The target is a Ppx/GppA phosphatase domain-containing protein from Burkholderiales.

Target sequence: MALQRPSTPKRRSLPAAARPDPRREMLRDGLRQTVDHLKQRRADLIDAGTIADYVALNWLEWHGGSLRLTIVGGNVCKQMAPAAPTS

Starting minibinder sequence: SNNSSMSAEEIARQLIKILEAYGLSKEKLRKVLEIFAKAGKDPGADKAVDKLDLDEDFKLVLKSLISKIKKLSPKEKRAFERLIKKAKAKAA

Predicted starting complex, target first:
Amino acid sequence: MALQRPSTPKRRSLPAAARPDPRREMLRDGLRQTVDHLKQRRADLIDAGTIADYVALNWLEWHGGSLRLTIVGGNVCKQMAPAAPTS
Amino acid sequence: SNNSSMSAEEIARQLIKILEAYGLSKEKLRKVLEIFAKAGKDPGADKAVDKLDLDEDFKLVLKSLISKIKKLSPKEKRAFERLIKKAKAKAA
């Protein structure tokens, strides 16, 4: 028998890596400023809807009387700092 | 972009969304919703929030929403009150 074809490389799976998400991009771009506001005890400067979205993404969490950056959110901030944007 | 003011419906949606994300006891949820139902006409709403046993950052967020409610037109304030009373009834 000669070579075969991959029988099921895609079961209608989508190329998830190529899907833009403008809301997620806006949240990512704003995360450092949000963290700066939190460090200054100025959570009042952050839209409540934005905070709720960060909590839903697990980038921020309510902990010990305050809103704080999670490990996941910290990784997001680091991706913004070290490199020029991939535009 | 100059229309950064929020409608009564948007403010109510943000409030409900953050209350659900925060996770309050039924009693504290009721107290917060009572404060917000009257926030458009109650000059003591900020002080009422401060008296609640809540995280300080969360109190700041609630007071930021109260500030936006106070800037609504009278018609929008009534719409907001209606939305919050409906949400309060569902929470009970």

All structures and outcomes here are computed predictions, with nothing measured in a lab.

## Design 1: I18Y/D55I

With I18Y/D55I in place, the binder is predicted to fall far short of the starting sequence. Binder Ile18, in helix 1, rests against target Ala48, Ile51 and Ala52, while the binder's loop residue Asp55 hydrogen-bonds to the backbone of target Gly65. The variant cannot be placed reliably on the target. Tyrosine may be too bulky here, and isoleucine cannot form the side-chain hydrogen bond.

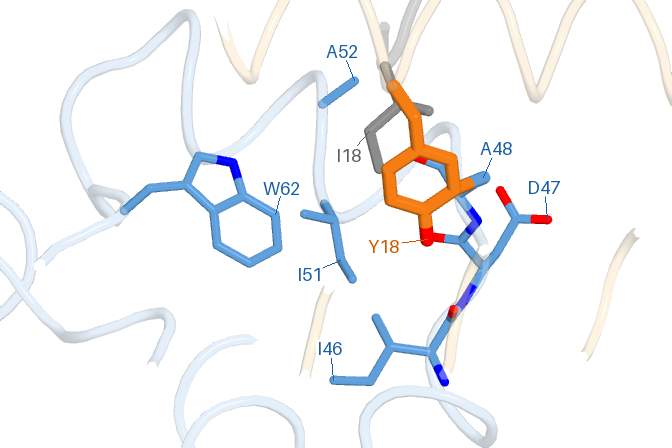
I18Y beside target Ala48, Ile51 and Ala52, with the old side chain gray, the new one orange and target residues blue. Dashes in these pictures mark polar contacts in a single prediction; the text counts only contacts that most of the models share.

## Design 2: L60V/S64R

For the L60V/S64R variant, predicted binding strength shrinks sharply. In binder helix 4, Leu60 lies against target Ala43 and Asp44, and Ser64 hydrogen-bonds to that aspartate's backbone. No dependable binding mode emerges after the swaps. Arginine might seem a natural partner for aspartate, but a close approach to the backbone probably suits a small side chain, and valine shortens the neighboring reach.

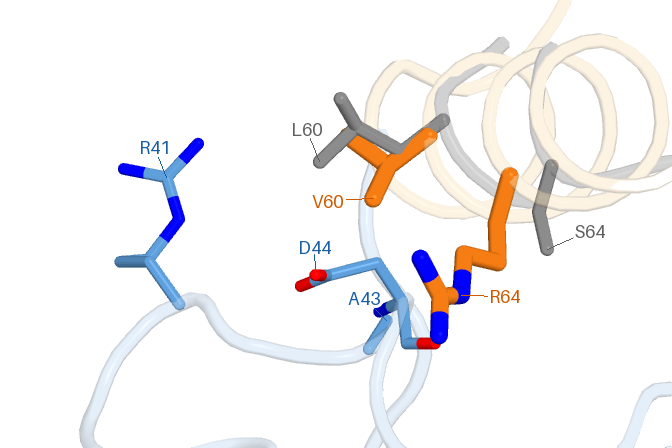
L60V/S64R with target Arg41, Ala43 and Asp44.

## Design 3: I18V/F36M

The I18V/F36M mutant is predicted to be affinity-enhancing. Binder Val18 keeps isoleucine's contacts with target Ala48 and Ile51 but lets go of Ala52, and binder Asp57 now touches target Trp62. Position 36, in binder helix 2, has no lasting contact with the target before or after. Valine may fit more easily, or methionine may adjust the binder's own packing. Both swaps are carried forward into the parent sequence, the best so far and the basis for further swaps.

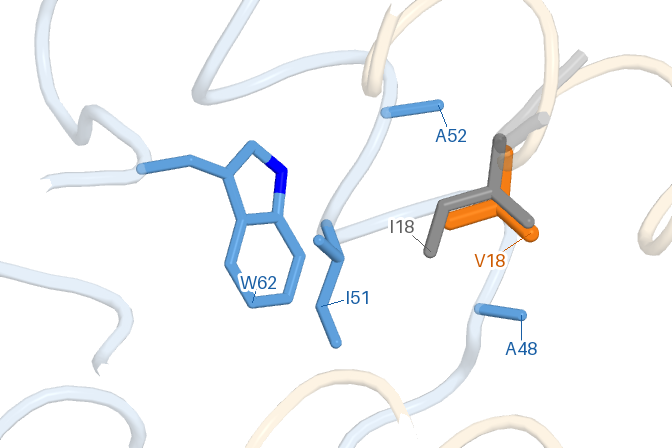
I18V with target Ala48, Ile51, Ala52 and Trp62.

## Design 4: E56D/V61R

Against the parent sequence, E56D/V61R loses heavily on predicted affinity. Binder Glu56 shares a backbone-to-backbone hydrogen bond with target Gly65, and binder Val61 nestles against target Ala43 and Ala48. The variant's placement is uncertain. A long, charged arginine in that small nonpolar site is a likely culprit, although aspartate could also unsettle helix 4.

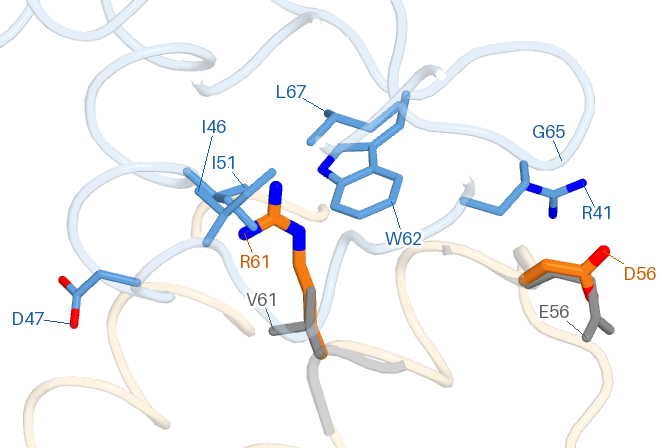
E56D/V61R laid onto the parent's pose, with target Arg41, Asp47, Ile51 and Gly65.

## Design 5: A21S

With A21S in place, the modelled binder engages the target better than the parent sequence does. Binder Ala21 touches target Ala52 and Val55. Serine preserves that packing and adds a hydrogen bond to target Trp62, while binder Asp57 loses its contact with that tryptophan. The gain plausibly comes from supplying a polar partner with very little added bulk. A21S joins the parent sequence.

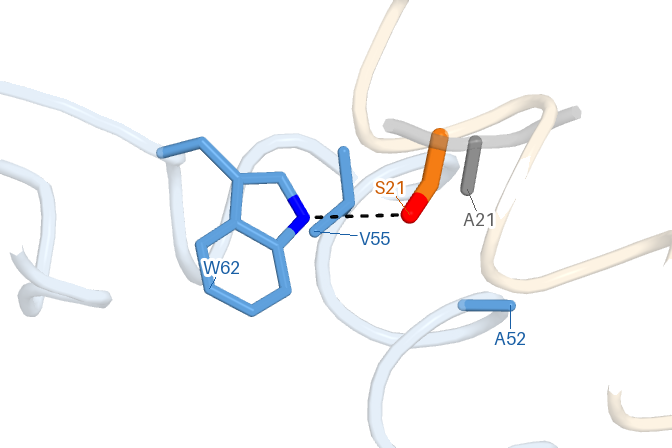
A21S with target Ala52, Val55 and Trp62.

## Design 6: E56L/D57E

The computed outcome of E56L/D57E is a large loss of target engagement. Binder Leu56 gives up the backbone hydrogen bond to target Gly65 and only grazes Arg41. Binder Glu57 retains aspartate's contact with target Ala43 and its bond to the Leu67 backbone, but leaves Ser66. Binder Leu60 also slips off target Ala43. Together these changes suggest that the start of helix 4 no longer seats properly.

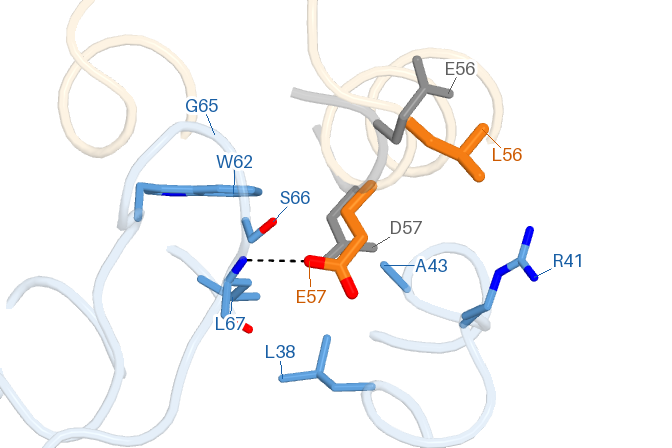
E56L/D57E with target Arg41, Ala43, Gly65, Ser66 and Leu67.

## Design 7: F58I/L60Y

With F58I/L60Y in place, the binder is expected to underperform the parent sequence by a wide margin. Binder Phe58 leans on target Trp62, and binder Leu60 on target Ala43 and Asp44. The swaps remove an aromatic ring from one site and add one at the other. Either could spoil the fit, but there is no trustworthy complex to show which.

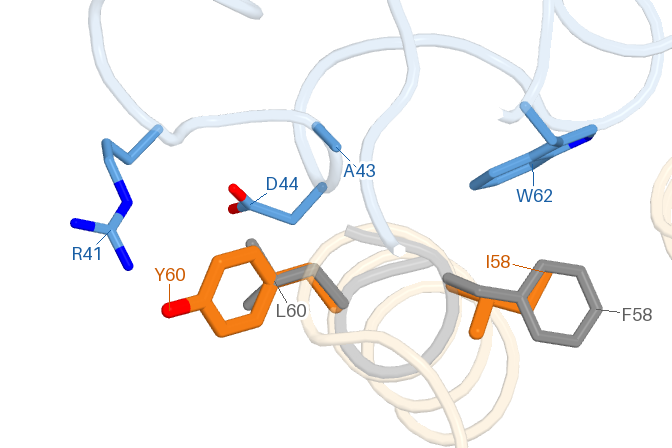
F58I/L60Y with target Arg41, Ala43, Asp44 and Trp62.

## Design 8: F58L

For the F58L variant, computed binding strength drops steeply. Where the parent sets binder Phe58 against target Trp62, the variant finds no convincing position on the target. Leucine is still hydrophobic, but it is smaller and has no flat face. In this parent sequence, the ring's size or shape seems to matter.

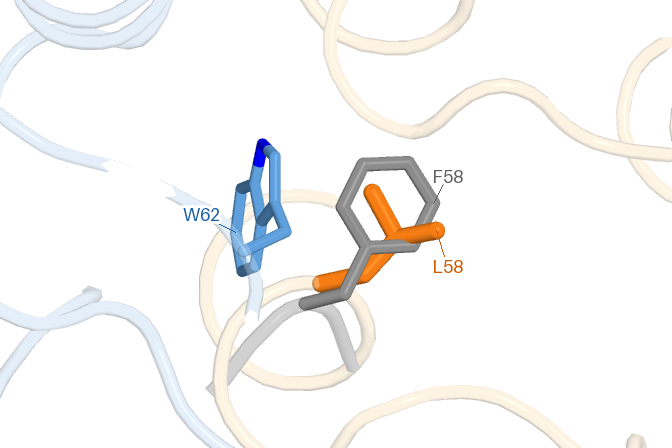
F58L laid onto the parent's pose, with target Trp62.

## Design 9: K17L/Y22F

The prediction classes K17L/Y22F as strongly affinity-reducing. Binder Lys17 lies across target Ala52 and forms a salt bridge with Asp53; leucine loses the bridge and hardly reaches the alanine. Binder Phe22 still meets target Trp62, as tyrosine does. The lost charge pair is the more visible explanation, though the missing tyrosine hydroxyl may contribute.

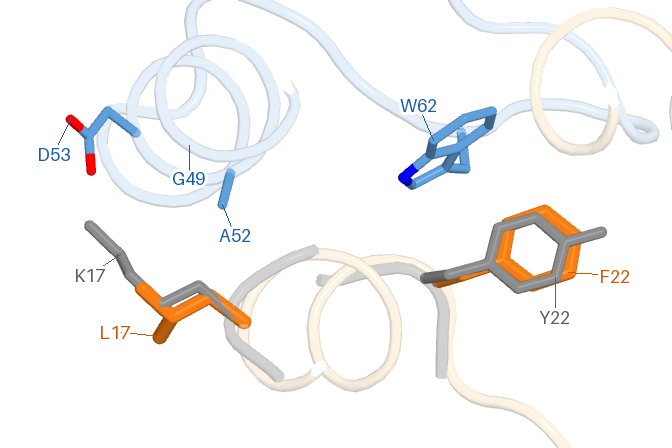
K17L/Y22F with target Gly49, Ala52, Asp53 and Trp62.

## Design 10: E56Q/L65A

Against the parent sequence, E56Q/L65A loses on modelled affinity. Binder Gln56 merely brushes target Arg41 and Gly65, without the earlier backbone hydrogen bond. Trimming binder Leu65 to alanine removes its contact with target Ala48. Binder Gln14 picks up a contact with Ala48, which apparently does not compensate.

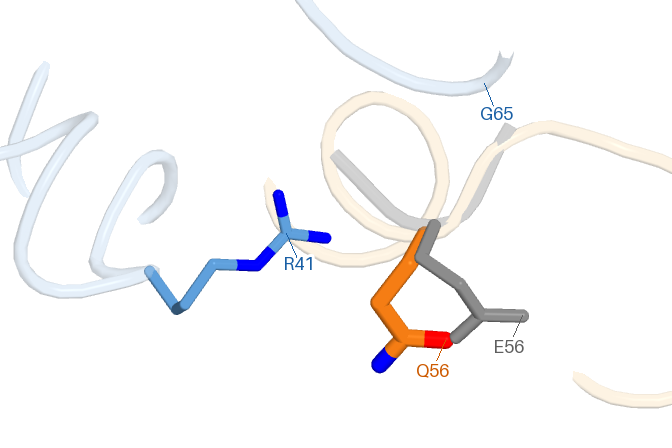
E56Q with target Arg41 and Gly65.

## Design 11: L24A/F58L

With L24A/F58L in place, the target is predicted to be engaged better than by the parent sequence. Binder Leu58 takes over phenylalanine's contact with target Trp62. Binder Asp55 gains a contact with Trp62 while losing its hydrogen bond to target Gly65, and binder Asp57 now nestles against target Leu67.

F58L alone fares very poorly in this same parent, so L24A makes the difference when Leu58 is present. Position 24 lies in a binder loop with no persistent target contact either way, so its effect is presumably indirect, perhaps through how the helices settle together. Both swaps enter the parent sequence.

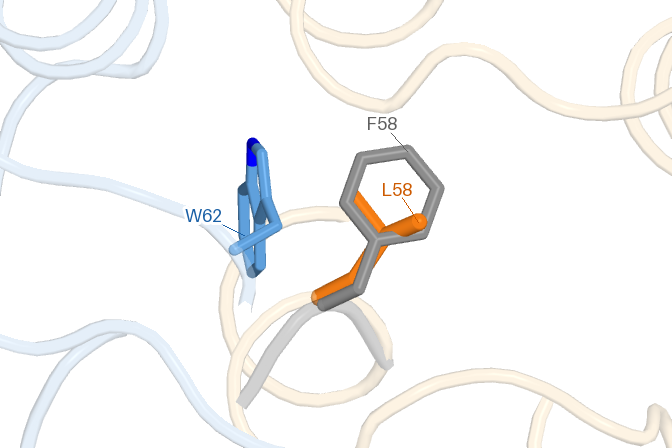
F58L next to target Trp62.

## Design 12: E56K/K68M

The predicted outcome of E56K/K68M is essentially no change in engagement. Binder Lys56 keeps the backbone hydrogen bond to target Gly65, despite bringing a positive charge near target Arg41. Binder Met68 gives up lysine's salt bridge with target Asp47. That bridge may be worth little, as is common for charge pairs exposed to water, unless the swaps offset each other. Neither is kept.

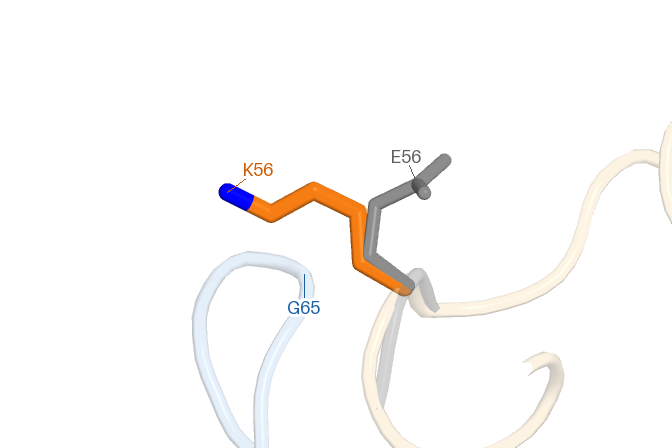
E56K with target Gly65.

## Design 13: L58V/L65N

With L58V/L65N in place, the modelled binder trails the parent sequence badly. Binder Val58 still reaches target Trp62, but binder Asp55 and Asp57 lose their packing against target Trp62 and Leu67, respectively. Binder Asn65 only skims target Ala48, where leucine offers a nonpolar surface. A new hydrogen bond from binder Gln14 to the backbone of target Gly49 seems too little to repay the looser packing.

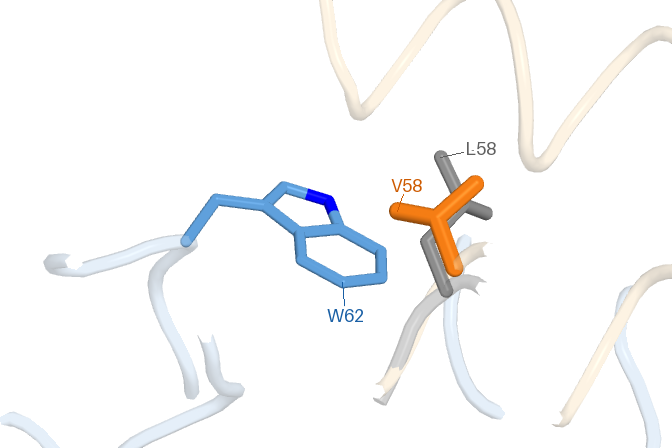
L58V with target Trp62.

## Design 14: Q14M/L60Y

For the Q14M/L60Y variant, expected binding strength shrinks greatly. Both new side chains keep the old contacts and extend them, binder Met14 to target Ala48 and binder Tyr60 to target Arg41. However, binder Ser64 loses its hydrogen bond to the backbone of target Asp44, and binder Ser21 leaves target Ala52. The new side chains may displace better-fitting neighbors, so added contacts need not mean a better interface.

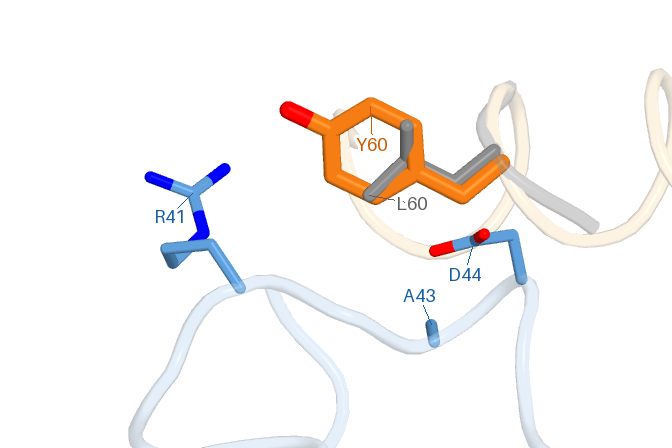
L60Y with target Arg41, Ala43 and Asp44.

## Design 15: D55F/D57W

The D55F/D57W mutant is computed to be severely affinity-reducing. In the parent, binder Asp55 and Asp57 hydrogen-bond to the backbones of target Ser66 and Leu67, respectively. With aromatic residues there, no credible complex is found. An exposed stretch of strand backbone probably suits compact hydrogen-bond acceptors much better than large rings.

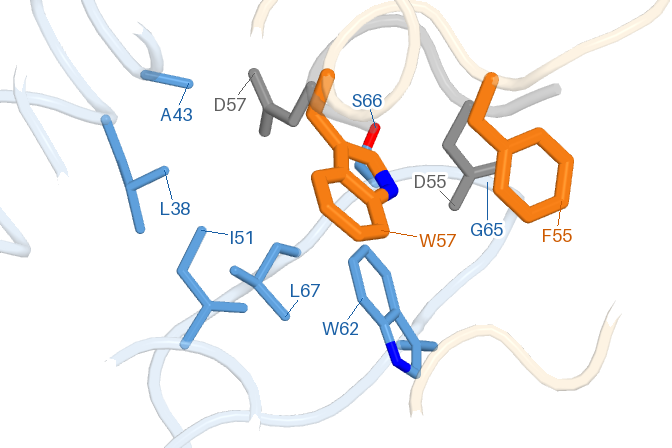
D55F/D57W with target Trp62, Gly65, Ser66 and Leu67.

## Design 16: D57A/L65K

Against the parent sequence, D57A/L65K loses by a long way on computed affinity. Binder Ala57 touches target Trp62 but abandons aspartate's contacts with Ala43, Ser66 and Leu67, including the backbone hydrogen bond. Binder Lys65 scarcely meets target Ala48. The disturbance seems to spread along helix 4, as binder Val61 also leaves Ala48 and binder Ser64 loses its bond to target Asp44.

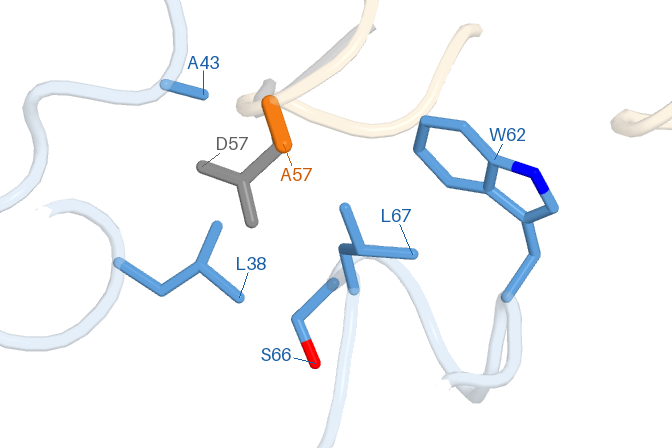
D57A with target Ala43, Trp62, Ser66 and Leu67.

## Design 17: K17R

With K17R in place, the target is predicted to be engaged about as well as by the parent sequence. Binder Arg17 preserves the contact with target Ala52 and the salt bridge with Asp53, and adds a hydrogen bond to the Gly49 backbone. Either long, positive side chain seems to serve, with no evident benefit from the extra bond. The parent keeps lysine.

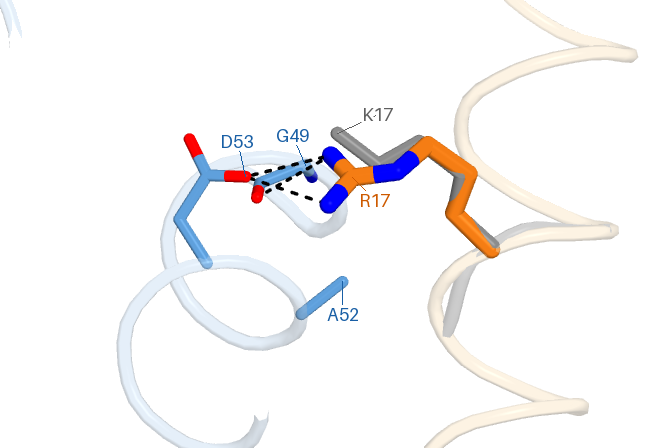
K17R with target Gly49, Ala52 and Asp53.

## Design 18: V18I/V61S

The modelled outcome of V18I/V61S is a major loss of engagement. Binder Val18 and Val61 both rest on target Ala48, also reaching target Ile51 and Ala43, respectively. The variant has no well-defined placement. Since the starting binder docks with Ile18, suspicion falls more on Ser61, which puts a small polar group in a nonpolar site.

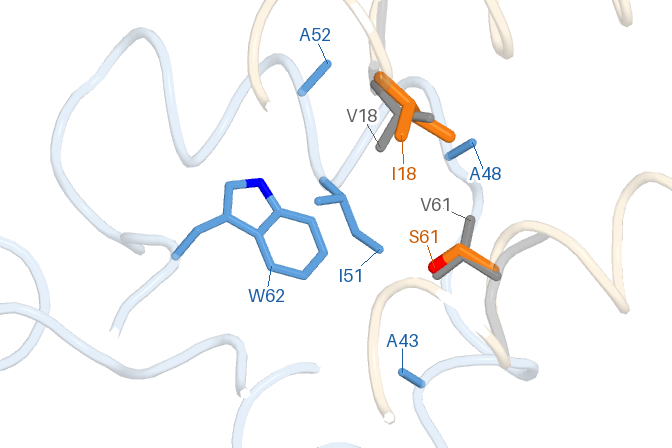
V18I/V61S laid onto the parent's pose, with target Ala43, Ala48 and Ile51.

## The resulting binder

Design 11 is the best overall. It carries I18V/A21S/L24A/F36M/F58L and is predicted to bind far better than the starting sequence, with a confidently modelled interface.

Final sequence: SNNSSMSAEEIARQLIKVLESYGASKEKLRKVLEIMAKAGKDPGADKAVDKLDLDEDLKLVLKSLISKIKKLSPKEKRAFERLIKKAKAKAA

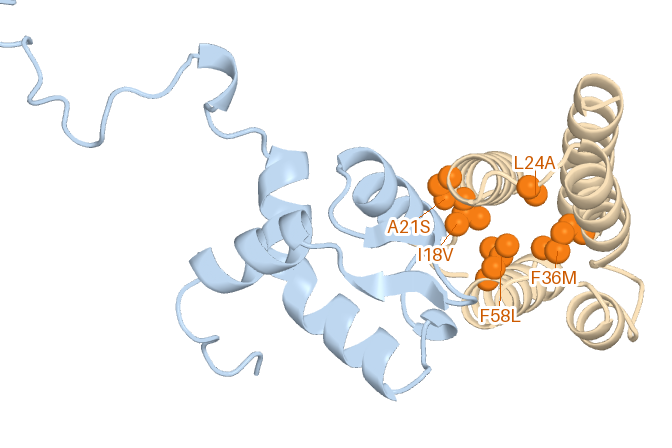
The whole final complex, with the target pale blue, the binder pale orange and side chains that differ from the start as orange spheres.

## What this target wants

The predictions favor modestly sized nonpolar side chains over target Ala43, Ala48 and Ile51, supplied by binder Val18, Leu60, Val61 and Leu65. Designs that put tyrosine, charged or small polar residues there all fare poorly, though each also carries another swap. Around target Trp62, the favored binder residues are a hydrogen-bonding Ser21, an aromatic Tyr22 and a hydrophobic residue at 58, where leucine succeeds only alongside Ala24.

The predictions also favor compact polar side chains that bond to the target's backbone: binder Asp55 and Asp57 at target Ser66 and Leu67, and binder Ser64 at target Asp44. At binder position 56, keeping the backbone bond to target Gly65 appears more important than charge. A positive residue at binder position 17, facing target Asp53, looks worth preserving, whereas the salt bridge from binder Lys68 looks dispensable. The changes to avoid, by these predictions, are those that crowd the nonpolar patch, strip away its packing or trade the backbone hydrogen bonds for bulk.